# Editing a nanobody against a tail assembly chaperone

The target is a tail assembly chaperone: MGAAEFKLTAPIKRGEDTIEVLELREPTAKDIKVLGFPITGEKRVDAAVVYDYIERLAAIPPSTVDQISASDFIGLMALVLGFFGGAPE

The starting nanobody, numbered sequentially rather than by an antibody scheme: QVQLQESGGGLVQAGGSLRLSCAASGSIEDMLLLGWYRQAPGKQRELVAVIFGRGYLYADSVKGRFTISRDNAKNTVYLQMDSLRPEDTAVYYCNALTADDEILSYWGQGTQVTVSS

Structure prediction before any mutation:
């Protein structure tokens, strides 16, 4: 799976630009080295790591990431976790 | 702990339809996210469709053909799959994210969908 798009239900702003779609590139080994994995242990999702992946993969600053609605963040969480797919238990 | 059990998979000809069900052992109404992933042999598991609050997210490859829905009274999530293609052949997994003190991810054991040409 290459880059992925996520359409925001609540658009956000970066400076004067309105962002309606976030494009997330596929993570690399360097991203994993810097950020670690968003799932720790067997089942726990680390929302702070997910946040950091959104910032890095979408190349937007924290002040822009902070504007993402809670509902959109949960959808983006699913997208980020999708890059790391897990084995079924 | 949440248990998820998929059903409804099987063999179907291209152009056909299947409806997958995922029964949860507890209430699904307050879950952060409910959805479906799939994994074809030799490929990474990929997102198919998810519900999160009032939002929906579909993979581009299934938009217009697949519909996710839920029935909170039955604690069940559905995936209606229409206009099936051989490329949709995969094991389909139900996924739920719950909120408590932590965000926890739960997976079902999977149901096989095979689409013959």
């Amino acid at each position: 799976m290459g880059a992925a798009e996520f359409k925001l239900t609540a658009p956000i702003k970066r400076g004067e630009d309105t962002i309606e779609v976030l494009e997330l590139r596929e993570p690399t080994a360097k991203d994993i080295k810097v950020l670690g994995f968003p799932i720790t242990g067997e089942k726990r999702v680390d929302a702070a790591v997910v946040y950091d992946y959104i910032e890095r993969l979408a190349a937007i600053p924290p002040s822009t990431v902070d504007q993402i609605s809670a509902s959109d963040f949960i959808g983006l969480m699913a997208l980020v976790l999708g890059f790391f797919g897990g084995a079924p238990e | 702990q949440v248990q998820l059990q998929e059903s409804g998979g099987g063999l179907v000809q291209a152009g056909g339809s299947l409806r997958l069900s995922c029964a949860a052992s507890g209430s699904i109404e307050d879950m952060l996210l409910l959805g479906w992933y799939r994994q074809a042999p030799g490929k990474q598991r990929e997102l198919v469709a998810v519900i999160f609050g009032r939002g929906y997210l579909y993979a581009d490859s299934v938009k217009g053909r697949f519909t996710i829905s839920r029935d909170n009274a039955k604690n069940t999530v559905y995936l209606q799959m229409d206009s099936l293609r051989p490329e949709d052949t995969a094991v389909y997994y139900c996924n739920a994210l719950t909120a408590d003190d932590e965000i926890l991810s739960y997976w079902g054991q999977g149901t096989q969908v095979t689409v013959s040409s």

All structures and binding outcomes here are computed predictions, not laboratory measurements.

## S105M

What's the verdict on S105M, in the binder's CDR3? Neutral: predicted binding is about the same. Methionine keeps serine's backbone hydrogen bond with target Lys43 and reaches target Ile39, while binder Gln44 loses a hydrogen bond to target Phe83. The starting design remains the incumbent, the best so far.

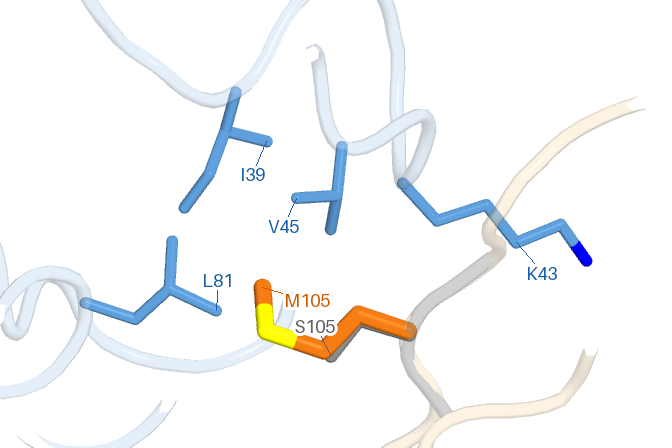
S105M near target Ile39, Lys43, Val45 and Leu81, with the old side chain gray, the new one orange and target residues blue. The close-ups each come from a single predicted structure, whose polar contacts are dashed; the text counts only contacts that most of the models share.

## I103E

Is I103E affinity-enhancing, affinity-reducing or neutral? Strongly affinity-reducing, in the prediction. Ile103 in CDR3 pairs its backbone with target Val45 and rests against Val45 and Met77. The variant yields no reliable complex, plausibly because a charge is costly to bury among these nonpolar side chains.

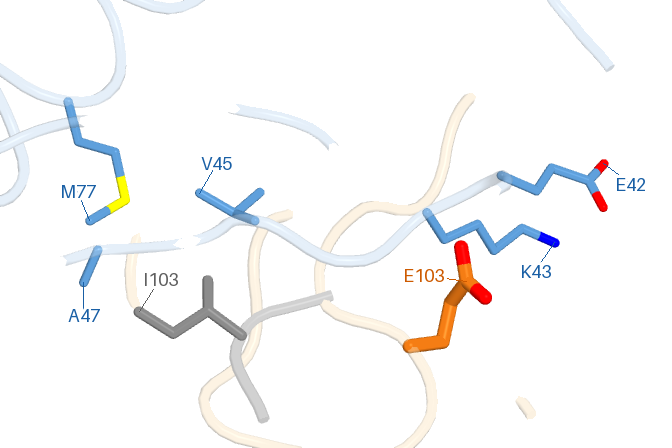
I103E laid onto the earlier pose, near target Val45, Ala47 and Met77.

## Y106P

If you tried Y106P, what would you anticipate? A steep decline in predicted binding. Tyr106 in CDR3 lies against target Lys43, whereas the variant cannot be placed with confidence. Proline removes the aromatic ring and constrains the backbone, and either could be responsible.

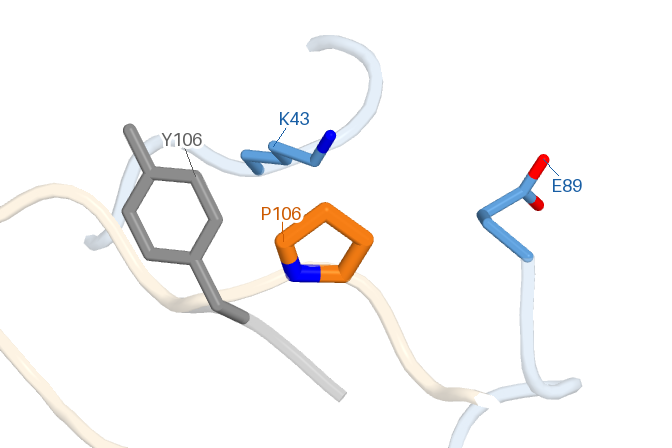
Y106P overlaid on the earlier pose, beside target Lys43 and Glu89.

## Y56T+E102Q

Could Y56T+E102Q boost binding? Yes, it is predicted to, and this variant becomes the incumbent. Position 56 in CDR2 has no persistent target contact before or after. In CDR3, Gln102 still touches target Arg44 but gives up glutamate's salt bridge. These contacts do not explain the gain, and neither edit can be credited alone.

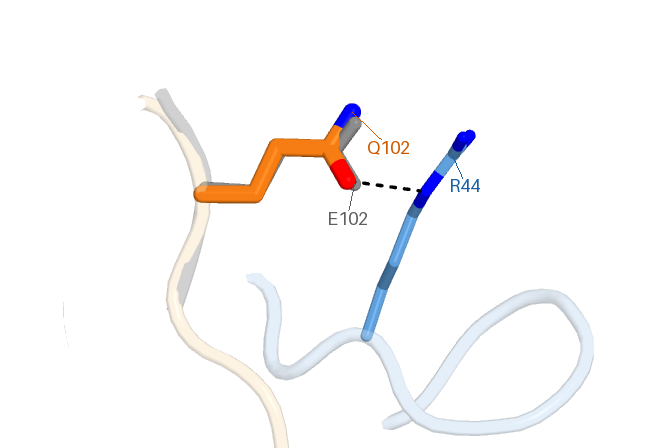
E102Q beside target Arg44.

## L33W+I103F

What's the verdict on L33W+I103F? Unfavourable, with weaker predicted binding. In CDR1, Trp33 keeps leucine's contacts with Ile74 and Ala78 on the target helix and adds Met77 and Leu81. Binder Phe103 retains the backbone bond but no longer nestles against target Val45 and Met77. That loss may outweigh the gains, though the edits are not separated.

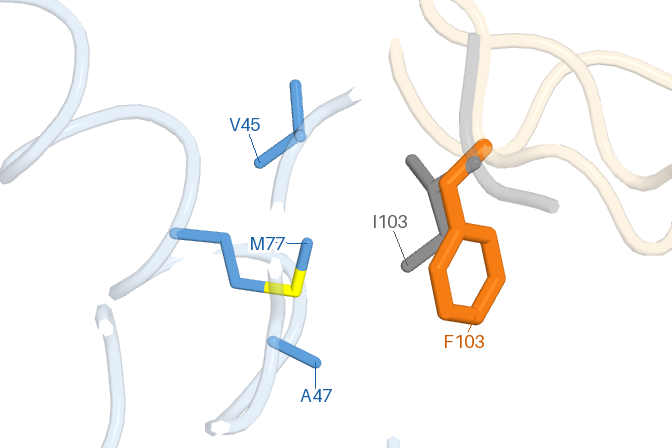
I103F near target Val45, Ala47 and Met77.

## Q102R

Would you class Q102R as raising affinity, lowering it or neither? Lowering it sharply, by the prediction. Binder residue 102 still lies against target Arg44, but now puts one positive charge beside another. Repulsion is a likely cause, since both glutamate and glutamine are tolerated here.

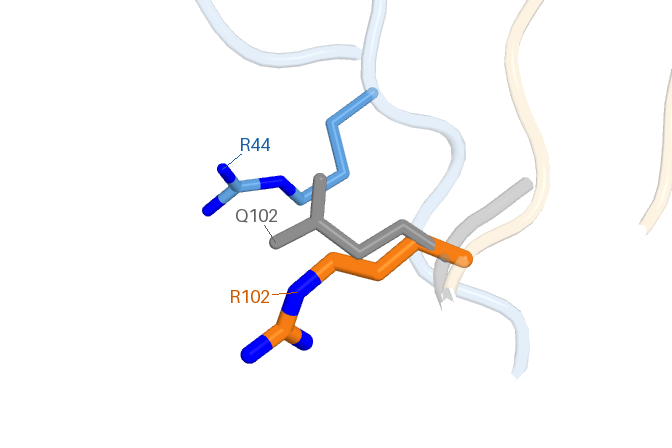
Q102R next to target Arg44.

## F52L

What would you expect from F52L? A large decline in modelled binding. Phe52 in CDR2 spans target Phe6, Ser71, Ile74 and Gly75, while leucine reaches only Ile74. Binder Asp60 also ends up near the like-charged target Glu5. A broad, flat ring seems to cover this end of the helix better than a branched chain.

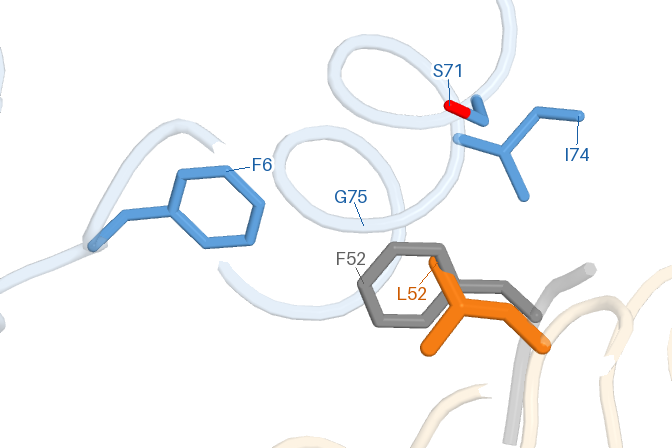
F52L among target Phe6, Ser71, Ile74 and Gly75.

## L32Y

Could L32Y strengthen the interaction? No, it is predicted to weaken it. This CDR1 position touches target Ile74 as either leucine or tyrosine. The larger, more polar side chain finds no new partner, and may simply fit that nonpolar spot less well.

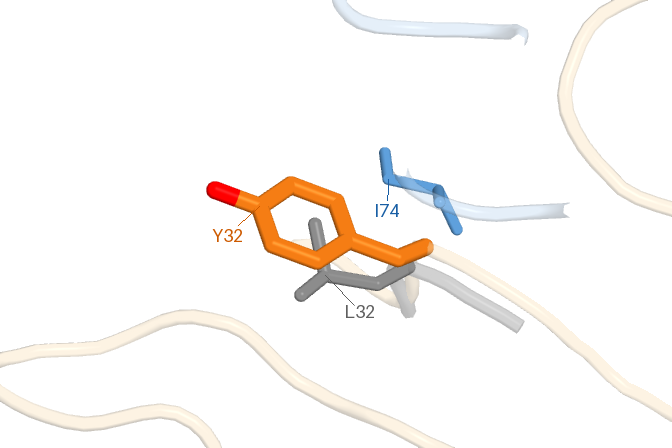
L32Y beside target Ile74.

## L33W+I103M

How would you judge L33W+I103M? Very unfavourable, with much weaker predicted binding. Binder Trp33 gains target Met77 and Leu81 but loses Ile74. Binder Met103 keeps the backbone bond and its contact with target Met77, but stops packing against Val45, and binder Leu97 parts from Met77. Crowding is possible, though neither edit can be blamed alone.

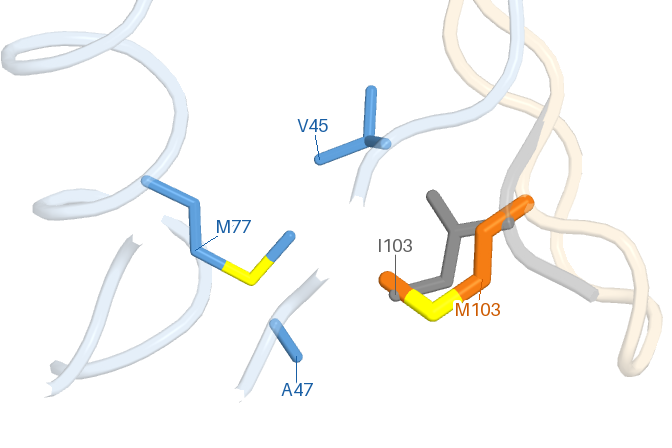
I103M near target Val45, Ala47 and Met77.

## L104I

Does L104I enhance affinity, reduce it or leave it alone? It reduces the computed affinity. Leu104 in CDR3 lies along target Lys43 and Arg44, whereas isoleucine touches only Arg44. Moving the branch closer to the backbone apparently spoils the fit, even at equal size.

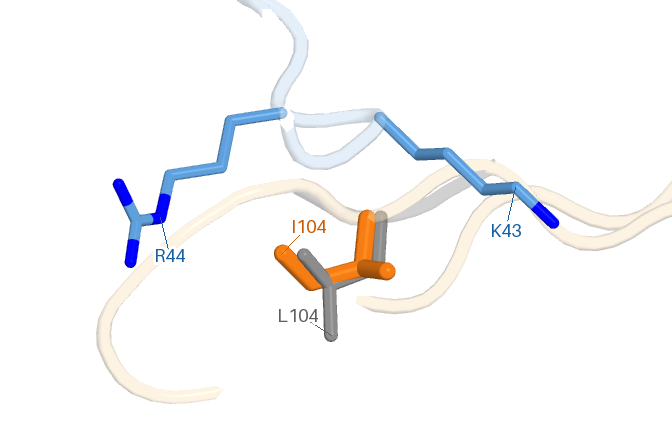
L104I alongside target Lys43 and Arg44.

## L97F+I103Y

If you tried L97F+I103Y, what would happen? A severe drop in predicted binding. In the incumbent, both CDR3 residues touch target Met77, and Ile103 also meets target Val45. The variant has no trustworthy bound structure. The rings may overfill this shared space, but their separate effects are unknown.

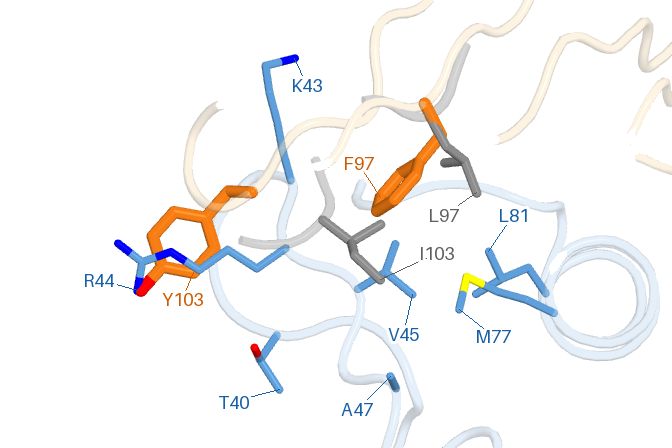
L97F+I103Y laid onto the earlier pose, near target Val45, Met77 and Leu81.

## S105E

Might S105E tighten binding? No, it is expected to loosen it. Binder Glu105 preserves the backbone bond with target Lys43 but forms no salt bridge to it. Framework Tyr37 and Arg45 of the binder also lose contacts around target Gly85. A carboxylate may be ill suited beside the target's nonpolar Ile39, Val45 and Leu81.

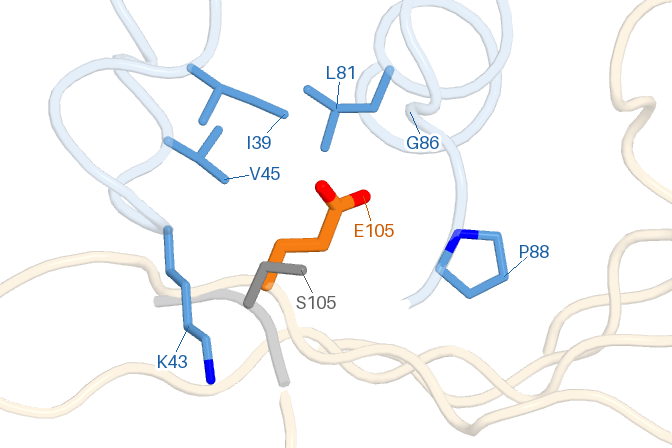
S105E near target Ile39, Lys43, Val45 and Leu81.

## L32F+L33F

What's the verdict on L32F+L33F? Unfavourable, with far weaker modelled binding. Both CDR1 leucines sit against target Ile74, and Leu33 also meets target Ala78. With phenylalanines, no dependable arrangement emerges, perhaps because adjacent rings are too bulky to lie against the helix.

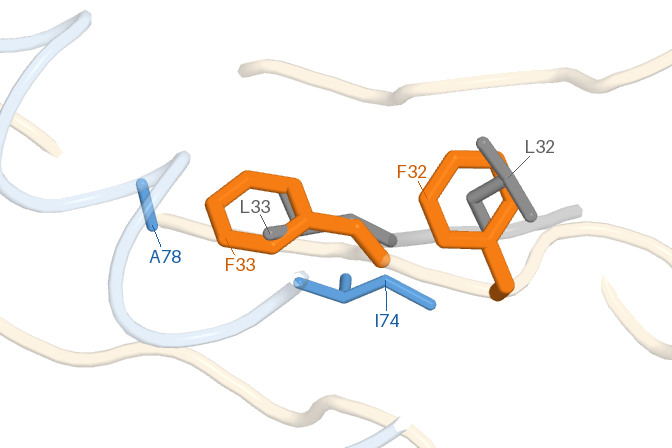
L32F+L33F near target Ile74 and Ala78.

## I103K

Is I103K enhancing, reducing or neutral for affinity? Greatly reducing, as computed. The variant cannot be positioned reliably, so its contacts are unknown. Lysine fares as glutamate does, suggesting that the patch at target Val45 and Met77, which isoleucine covers, rejects charge of either sign.

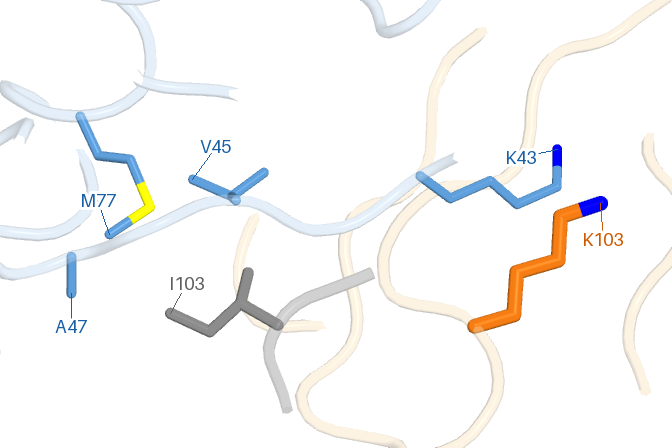
I103K overlaid on the earlier pose, near target Val45, Ala47 and Met77.

## S105D

What would you anticipate from S105D? A decline in predicted binding. Binder Asp105 keeps the backbone bond and also leans on target Lys43, again without a salt bridge, while binder Tyr37 loses target Gly85 and Gly86. Both acids thus seem a poor match for this largely nonpolar site.

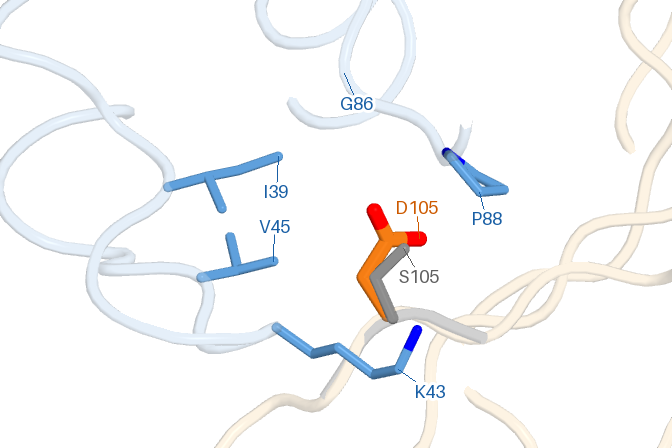
S105D near target Ile39, Lys43 and Val45.

## S105M on the Y56T+E102Q background

Could S105M boost binding in the present incumbent? Yes, predicted binding improves, and the edit is carried forward. Met105 keeps serine's backbone bond with target Lys43 and adds contacts with Ile39, Val45, Leu81 and Gly86. Binder Leu97 also gains target Leu81, although binder Leu47 and Trp107 lose target Ala78 and Ala87, respectively.

In the starting design, the same edit is neutral and adds only Ile39. Fuller burial of the flexible, nonpolar side chain probably explains the difference, so an edit's value can depend on the rest of the binder.

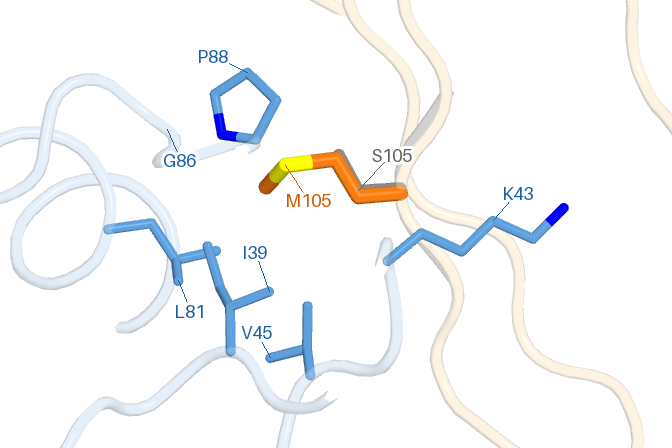
S105M among target Ile39, Lys43, Val45, Leu81 and Gly86.

## R54G

What's the verdict on R54G? Favourable: modelled binding improves, making this the incumbent. Arg54 in CDR2 has no lasting target contact, whereas the backbone of Gly54 hydrogen-bonds to target Ser71. Binder Leu57 gains target Phe6 and Gly75, and binder Leu47 gains target Gly82. Glycine's small size and flexibility may let the loop settle closer.

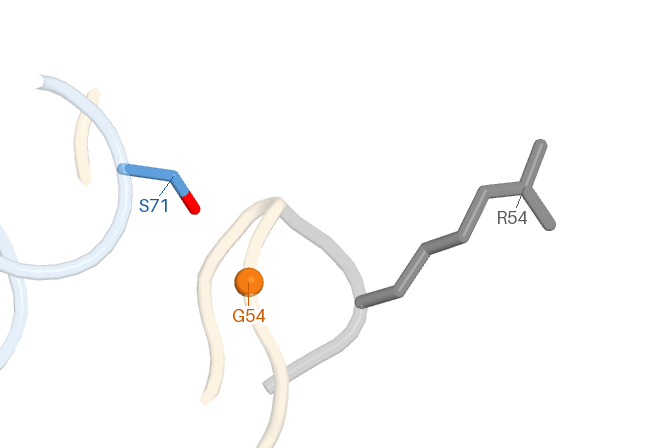
R54G beside target Ser71, with the old binder laid onto the new pose.

## F52Y

Would you call F52Y affinity-enhancing, affinity-reducing or neutral? Neutral in the prediction, so the incumbent stays. Either ring at binder position 52 rests on target Ile74 and Gly75. Set beside F52L, this suggests that the ring matters and the hydroxyl adds little.

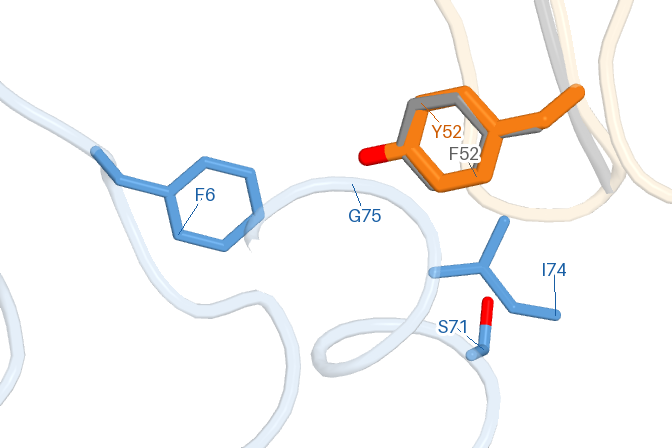
F52Y among target Phe6, Ser71, Ile74 and Gly75.

## Y56T+E102Q+S105M+R54G

The best design carries these four edits and is predicted to bind far better than the start: QVQLQESGGGLVQAGGSLRLSCAASGSIEDMLLLGWYRQAPGKQRELVAVIFGGGTLYADSVKGRFTISRDNAKNTVYLQMDSLRPEDTAVYYCNALTADDQILMYWGQGTQVTVSS

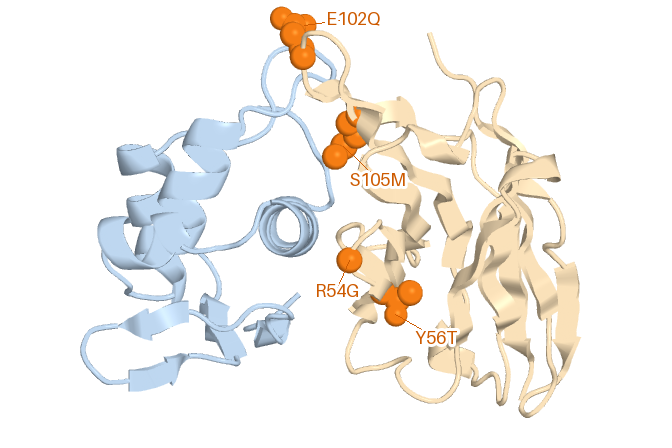
The whole final complex, with the target pale blue, the binder pale orange and side chains that differ from the start as orange spheres.

What, then, does this target want? Along its Lys43 to Val45 loop, the predictions favour backbone pairing through binder positions 103 and 105, supported by well-fitted nonpolar side chains. Ile103 covers target Val45 and Met77, Leu104 lies along target Lys43 and Arg44, and Met105 helps when it reaches target Val45 and Leu81 as well as Ile39. They also favour keeping binder Tyr106, and Gln102 as tested together with Thr56.

Against the target helix, they favour leucines at binder positions 32 and 33, an aromatic ring at 52 and glycine at 54. They disfavour charge at 103, acids at 105, isoleucine at 104, proline at 106 and arginine facing target Arg44. Extra bulk also deserves caution: every variant placing an aromatic ring at binder position 32, 33, 97 or 103 is predicted to bind more weakly, although most of those edits come in pairs.